# Side-chain swaps in a minibinder against a Trm112 family protein

The target is a bacterial Trm112 family protein.

Target sequence: MGNVNLDKDLLAILCCPETKQAVHLADEPLIERLNDQVARGELRNKAGQPVKEKLDGGLIRADRKILYPVRDDIPVMLIDEGIPLEPYL

Starting binder sequence: MSARERREEREFKRLIRRIIEEDMSDDEIYRELEGMPTDVLRAFARLFLRNAKNFSKKYRDKLQDFYIDLVRILRRRR

The two are predicted to dock like this:
Amino acid sequence: MGNVNLDKDLLAILCCPETKQAVHLADEPLIERLNDQVARGELRNKAGQPVKEKLDGGLIRADRKILYPVRDDIPVMLIDEGIPLEPYL
Amino acid sequence: MSARERREEREFKRLIRRIIEEDMSDDEIYRELEGMPTDVLRAFARLFLRNAKNFSKKYRDKLQDFYIDLVRILRRRR
């Protein structure tokens, strides 16, 4: 299991690169659900591209509309790589 | 910690200090990062995450912009 361990001081620095909203560590059930979609080739990022790499975790924006992937313990805070969550509730 | 890792940490901290104290422009920061080997950029990303507790929140926007550029370059090189 890739258990993402991001401390509070880091989360105080990082915010959504688009809206500046706070981000929080996404819970494991959500990440598992998204990874099921990755395995099916059905998860798409904001750029419309299929997400081909399994997520180790994610940072969910405070409004819960966008998730930014965490890969190899590195938060990928790029607007186009954000994952809109609505289609996968 | 290896001698390479100590050098990378010193270079990382020197760059952070320059970004803040010299008020480096976005173009200057990007140009410095783009010229670095991928392994160094990856080390810098991990050093950023490890040193977050040491950063002043006063410089949050500038430091996040630096981190975003770092990750953007790494993602383009994959």

Every structure here, and every gain, loss or tie in binding, is computed rather than measured.

## Helices 3 and 4 of the binder

Trial 1. With Arg46Leu/Lys53Asn, the binder's predicted association with the target seems to hold. In helix 3, Arg46 hydrogen-bonds to the backbone of target Asp72, whereas leucine only grazes Asp73 and Ile74. Binder Arg42 takes over that bond and also rests on Ile74, which may compensate. Asn53 lies against target Asp9 as lysine does, and binder Phe55 gains contact with target Ile13. The starting design remains the parent, the best design so far.

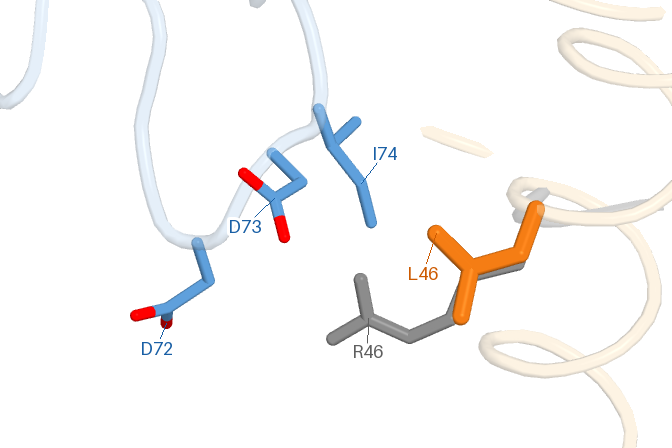
Arg46Leu beside target Asp72, Asp73 and Ile74, with the old side chain gray, the new one orange and the target's residues blue. Each close-up shows one of several predicted models, with close polar atoms joined by dashes; the discussion ignores those that don't recur across predictions.

Trial 2. The predicted change in binding for Tyr67Arg is a large decrease. Tyr67, in helix 4, packs against target Leu14 and hydrogen-bonds to the backbone of Pro75. With arginine, the model cannot place the binder reliably. Arginine can also donate hydrogen bonds, so the likely trouble is a flexible, charged chain replacing a ring on a nonpolar surface. The swap is dropped.

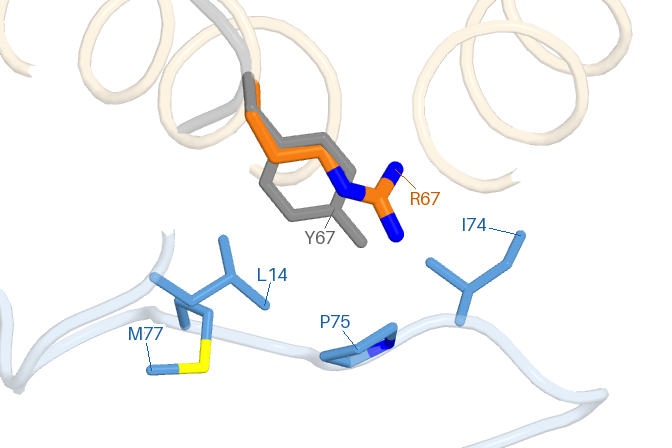
Tyr67Arg laid onto the parent's pose, near target Leu14, Ile74, Pro75 and Met77.

Trial 3. By the model's reckoning, the Ala52Phe/Lys53Gln variant is a far weaker binder than the parent. In the parent, these helix 3 neighbours touch target Leu10 and Asp9 respectively, but the variant has no dependable binding mode. Phenylalanine may be too bulky for the space alanine fills, although the paired swaps cannot be judged separately. Neither is kept.

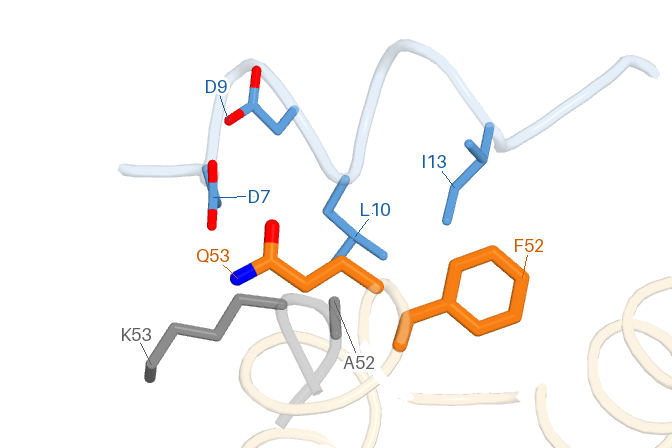
Ala52Phe/Lys53Gln near target Asp7, Asp9, Leu10 and Ile13.

Trial 4. Put simply, Arg60Met is predicted to leave the binder sticking about as before. From helix 4, Arg60 lies on target Ile13 and Cys15, while methionine keeps only Ile13. Binder Ala52 loses its packing on target Leu10 and Gln64 its packing on Leu14 and Cys15, while binder Arg46 gains target Ile74. The tie suggests that a long uncharged chain can stand in for arginine here. The parent is unchanged.

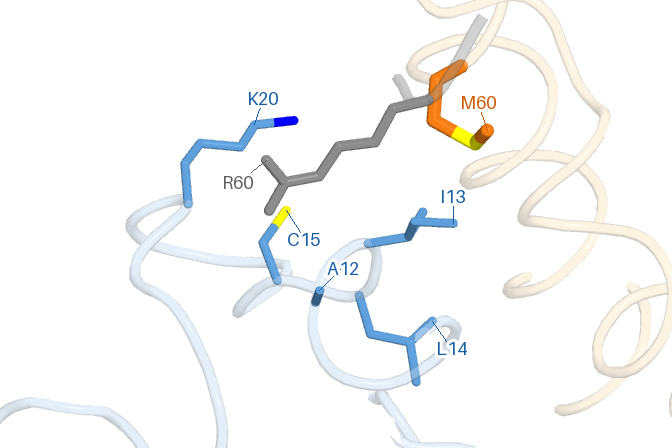
Arg60Met beside target Ala12, Ile13, Leu14, Cys15 and Lys20.

Trial 5. With Ala52Arg, the modelled association seems to deteriorate. Alanine's methyl group sits against target Leu10, and with arginine the binder's position becomes uncertain. The acidic target residues Asp7 and Asp9 might seem to invite a positive charge, but, as with phenylalanine, the side chain is probably too large. Ala52 stays.

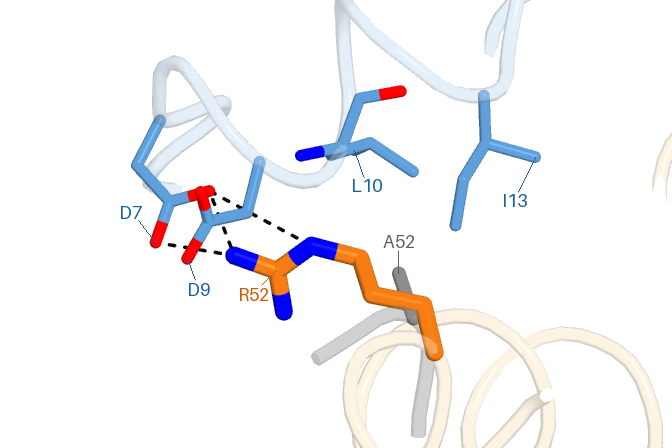
Ala52Arg near target Asp7, Asp9, Leu10 and Ile13.

Trial 6. For Tyr67Lys, the computed effect on binding is a steep drop. No trustworthy complex emerges to compare with tyrosine's packing on target Leu14 and its bond to Pro75. Lysine and arginine fare alike, supporting the inference that this site disfavors long, positively charged chains. The parent keeps Tyr67.

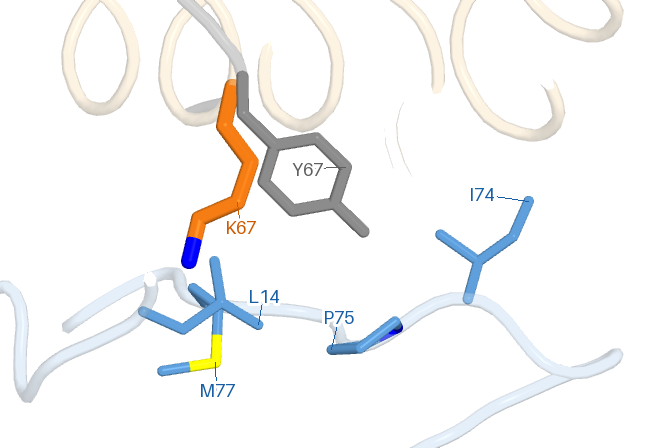
Tyr67Lys superimposed on the parent's pose, with target Leu14, Ile74, Pro75 and Met77.

## From the end of helix 3 into helix 4

Trial 7. The model rates the Ala52Thr variant about as good a binder as the parent. Threonine preserves alanine's contact with target Leu10, adds packing on Asp9 and hydrogen-bonds to Asp7. A small side chain appears to fit where larger ones do not. The new bond brings no clear gain, perhaps because threonine suits a helix less well than alanine, and the swap is not adopted.

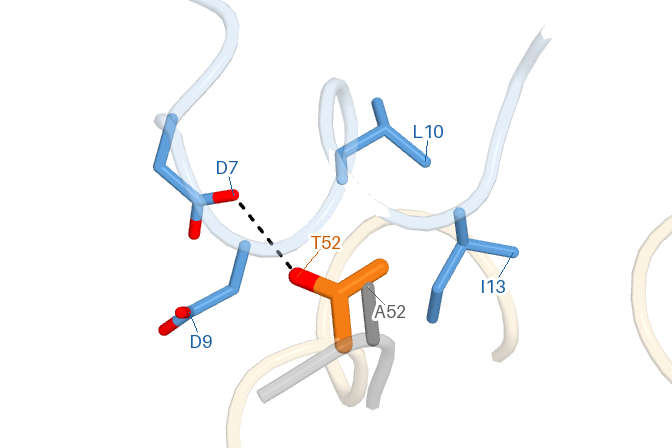
Ala52Thr beside target Asp7, Asp9, Leu10 and Ile13.

Trial 8. In short, Phe55Met is expected to leave the binder's grip much as it was. Phe55, in the loop between helices 3 and 4, only brushes target Ile13, and methionine makes no lasting contact with the target. The ring probably contributes little in this parent, which carries on unchanged.

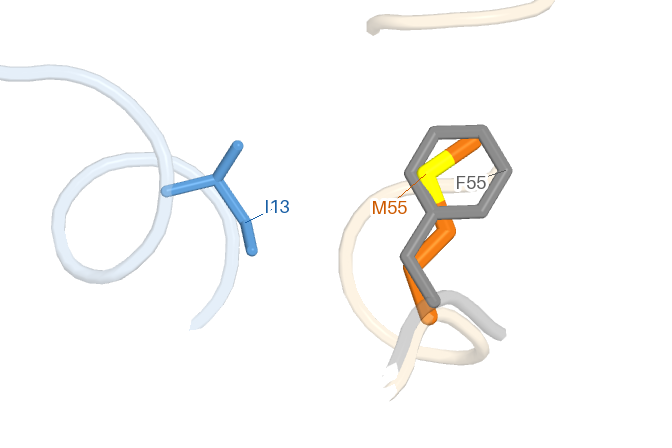
Phe55Met near target Ile13.

Trial 9. With Val71Phe, predicted association seems to weaken. Binder Val71, in helix 4, nestles against target Val76 and Leu78, while the phenylalanine variant cannot be docked with confidence. Both residues are hydrophobic, so the likelier problem is shape: a large ring may hold the helix off a patch that valine already fits. Valine is retained.

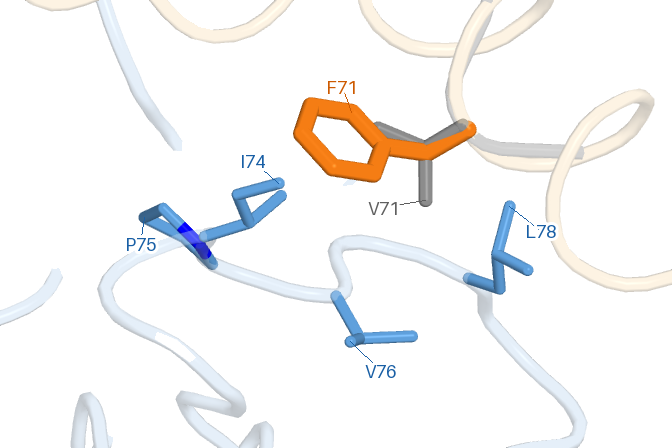
Val71Phe laid onto the parent's pose, near target Ile74, Pro75, Val76 and Leu78.

## Around the target's Asp72 to Leu78 loop

Trial 10. The predicted change in binding for Arg46His is a large increase. Arginine's hydrogen bond to the backbone of target Asp72 gives way to histidine packing on Ile74. Elsewhere, binder Ala52 gains target Asp9 and binder Tyr67 gains target Met77. A compact ring may seat against Ile74 better than either the long arginine or the leucine of trial 1, letting both helices settle. This variant becomes the parent.

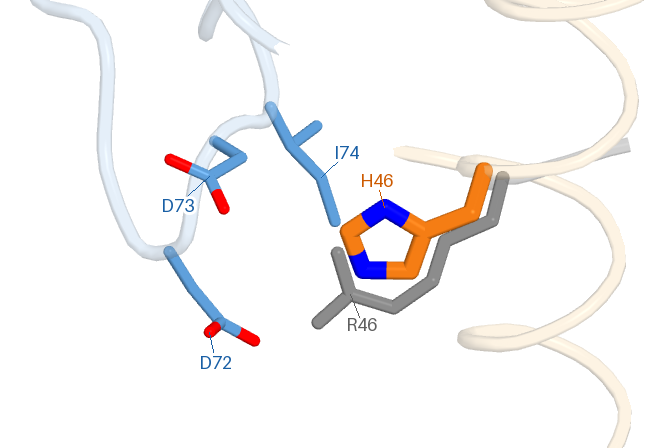
Arg46His beside target Asp72, Asp73 and Ile74.

Trial 11. By the model's estimate, the Leu49Asn variant binds about as well as the parent. Leu49, in helix 3, packs on target Leu10, Ile74 and Pro75. Asparagine instead hydrogen-bonds to the backbone of Asn5 and Asp7 and packs on Leu6 and Leu10. Binder His46 gains target Asp72, and binder Arg78 forms a salt bridge with target Glu53. However, binder Tyr67 loses its bond to Pro75 and its contact with Met77, so gains and losses may cancel. The parent keeps Leu49.

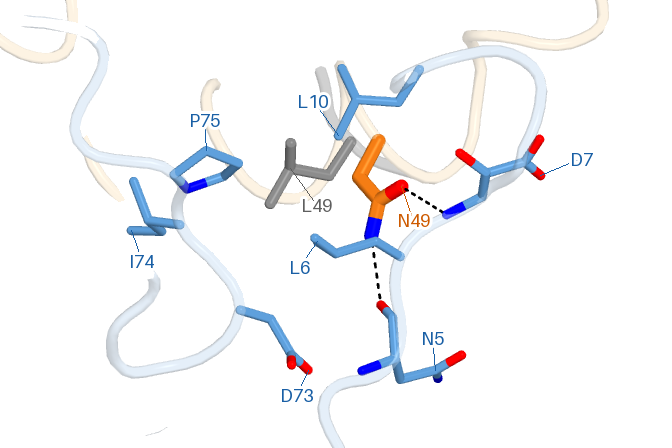
Leu49Asn among target Asn5, Leu6, Asp7, Leu10, Asp73, Ile74 and Pro75.

Trial 12. Put plainly, Arg72Glu is predicted to make the binder stick far less tightly. Both side chains at this helix 4 position only skim target Leu78, so the contacts do not explain the drop. Charge is one possibility: binder Arg75, a helical turn away, pairs with target Glu53 and Glu81 in the starting design, and a glutamate nearby could be repelled. The swap is set aside.

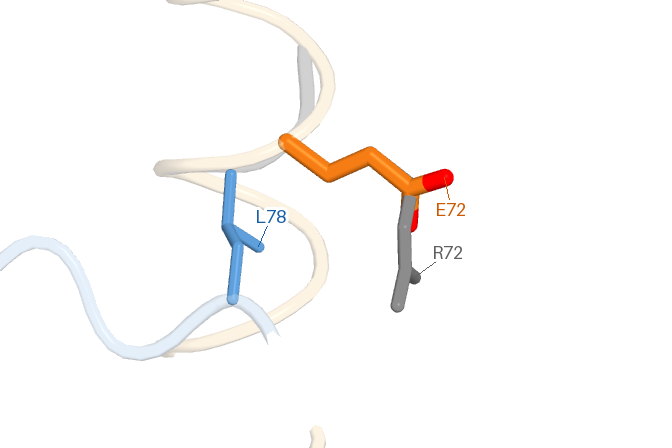
Binder swap Arg72Glu near target Leu78.

## Along the target's N-terminal segment

Trial 13. With Gln64Met/Tyr67His, the modelled association seems to improve. In helix 4, Met64 keeps glutamine's packing on target Leu14 and Cys15 but gives up the hydrogen bond to the Cys15 backbone. His67 reproduces tyrosine's packing on target Leu14 and Met77 and its bond to the Pro75 backbone. Binder Leu63 gains target Ile13 and binder Arg78 pairs with target Glu53, while binder Phe48 leaves Ile13 and Arg60 loses a bond to the target's Ala12 backbone.

Methionine plausibly suits the nonpolar patch, and histidine supplies a ring and a hydrogen bond without the fixed charge of arginine or lysine. Neither swap can be credited alone, and both pass into the new parent.

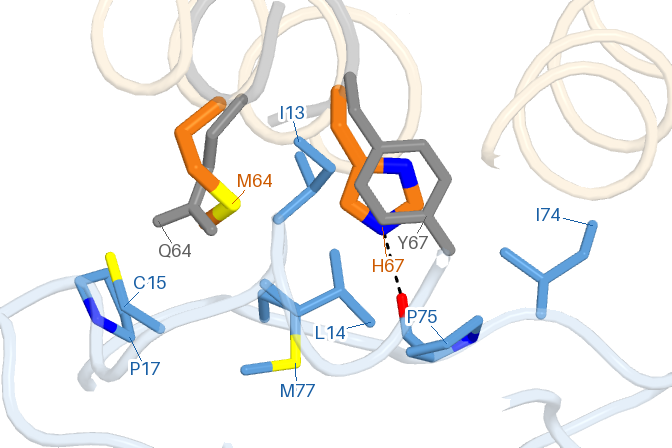
Gln64Met/Tyr67His beside target Ile13, Leu14, Cys15, Pro17, Ile74, Pro75 and Met77.

Trial 14. For Leu63Ile, the computed effect on binding is a decrease. Either residue packs on target Ile13 from helix 4. Binder Phe48 gains target Leu14, while binder Lys57 loses target Ala12. These shifts do not clearly account for the result, though isoleucine's branch close to the backbone may disturb the fit of the helix. Leu63 stays.

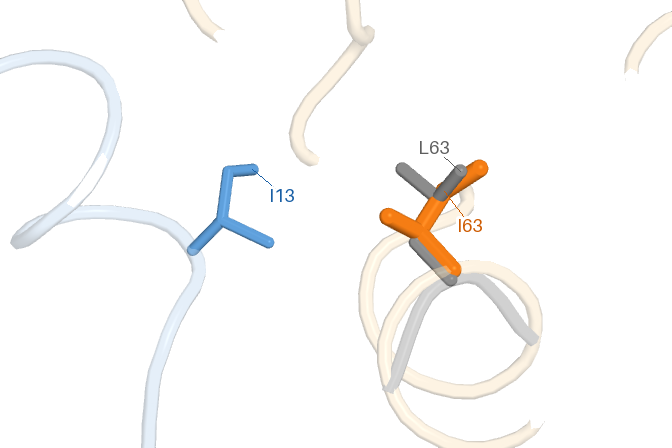
Leu63Ile next to target Ile13.

Trial 15. In the model's judgment, the Arg60Thr variant is a much weaker binder than the parent. Here Arg60 packs on target Ile13 and Cys15 and hydrogen-bonds to the Ile13 backbone. With threonine, no reliable arrangement is found. Methionine is tolerated in trial 4, albeit in an earlier parent, so lost reach is a likelier cause than lost charge. Arg60 is kept.

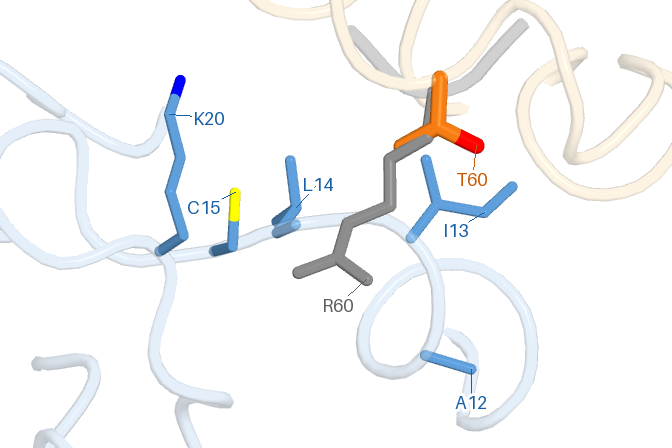
Arg60Thr near target Ala12, Ile13, Leu14, Cys15 and Lys20.

Trial 16. Simply stated, Lys53Arg/Lys57Phe is expected to loosen the binder's hold greatly. Arg53 still lies against target Asp9, and Phe57, in the binder's loop, still touches target Ala12, so the contacts offer no explanation. Losing a positive charge near an acidic stretch of the target could matter, but the effects of the two swaps cannot be separated. Both are discarded.

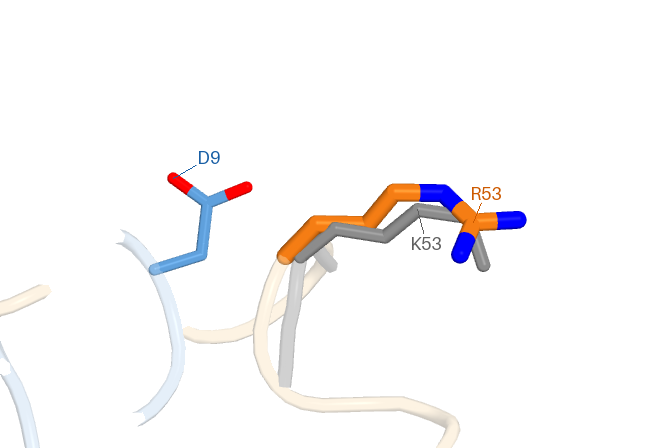
Lys53Arg beside target Asp9.

Trial 17. With Leu49Asn, now in the parent carrying Met64 and His67, predicted association seems to improve greatly. Asparagine again trades leucine's packing on target Ile74 and Pro75 for hydrogen bonds to the Asn5 and Asp7 backbone and contact with Leu6, while keeping Leu10. Binder His46 gains target Asp72, Ala52 gains target Asp7, and Arg60 recovers its bond to the target's Ala12 backbone.

Unlike Tyr67 in trial 11, His67 holds on to target Pro75 and Met77. The helix 4 swaps may therefore let asparagine make its bonds without a cost elsewhere, which would explain why the same swap ties in one parent and gains in another. It is carried forward.

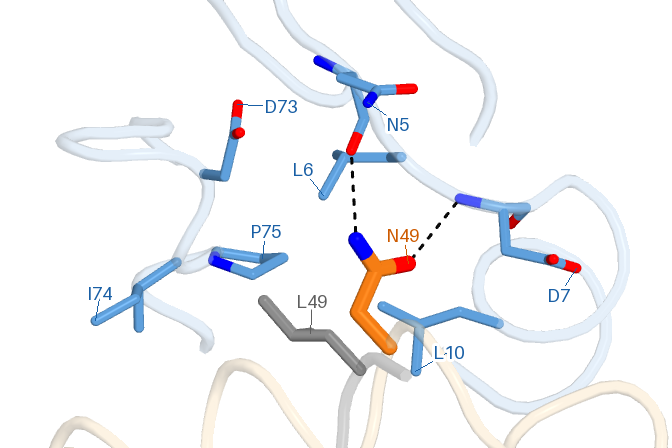
Leu49Asn among target Asn5, Leu6, Asp7, Leu10, Asp73, Ile74 and Pro75.

## The whole interface

The best design overall is Arg46His/Leu49Asn/Gln64Met/Tyr67His. It has a confidently modelled interface and is predicted to bind far better than the starting design.

Final binder sequence: MSARERREEREFKRLIRRIIEEDMSDDEIYRELEGMPTDVLRAFAHLFNRNAKNFSKKYRDKLMDFHIDLVRILRRRR

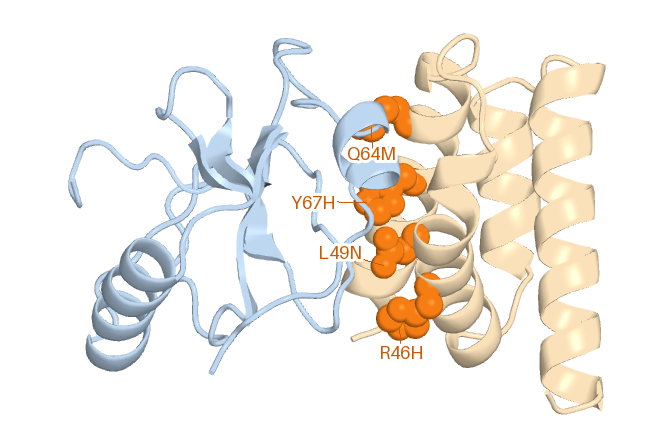
The whole final complex, with the target pale blue, the binder pale orange and the side chains that differ from the start as orange spheres.

The predictions favor a binder that covers the target's nonpolar Leu10, Ile13, Leu14 and Ile74 to Leu78 surface with closely fitting side chains while hydrogen-bonding to exposed backbone. On binder helix 3, that means histidine at 46 against target Ile74, a small residue at 52 over target Leu10, and asparagine at 49 bonding to the target's Asn5 and Asp7 backbone. The asparagine shows its benefit only alongside Met64 and His67.

On helix 4, the predictions favor a long side chain at 60 and leucine at 63 against target Ile13, and a compact valine at 71 against target Val76 and Leu78. Methionine at 64, over target Leu14 and Cys15, is favored as a pair with histidine at 67, a position that seems to need a ring able to hydrogen-bond to target Pro75. Binder Arg75 forms salt bridges with target Glu53 and Glu81 despite lying close to target Arg71, and binder Arg78 also pairs with Glu53, although neither binder arginine is tested by a swap.

The changes to avoid, by these predictions, are bulk at binder positions 52 and 71, arginine or lysine at 67, threonine at 60, isoleucine at 63, glutamate at 72 and the Lys53Arg/Lys57Phe pair.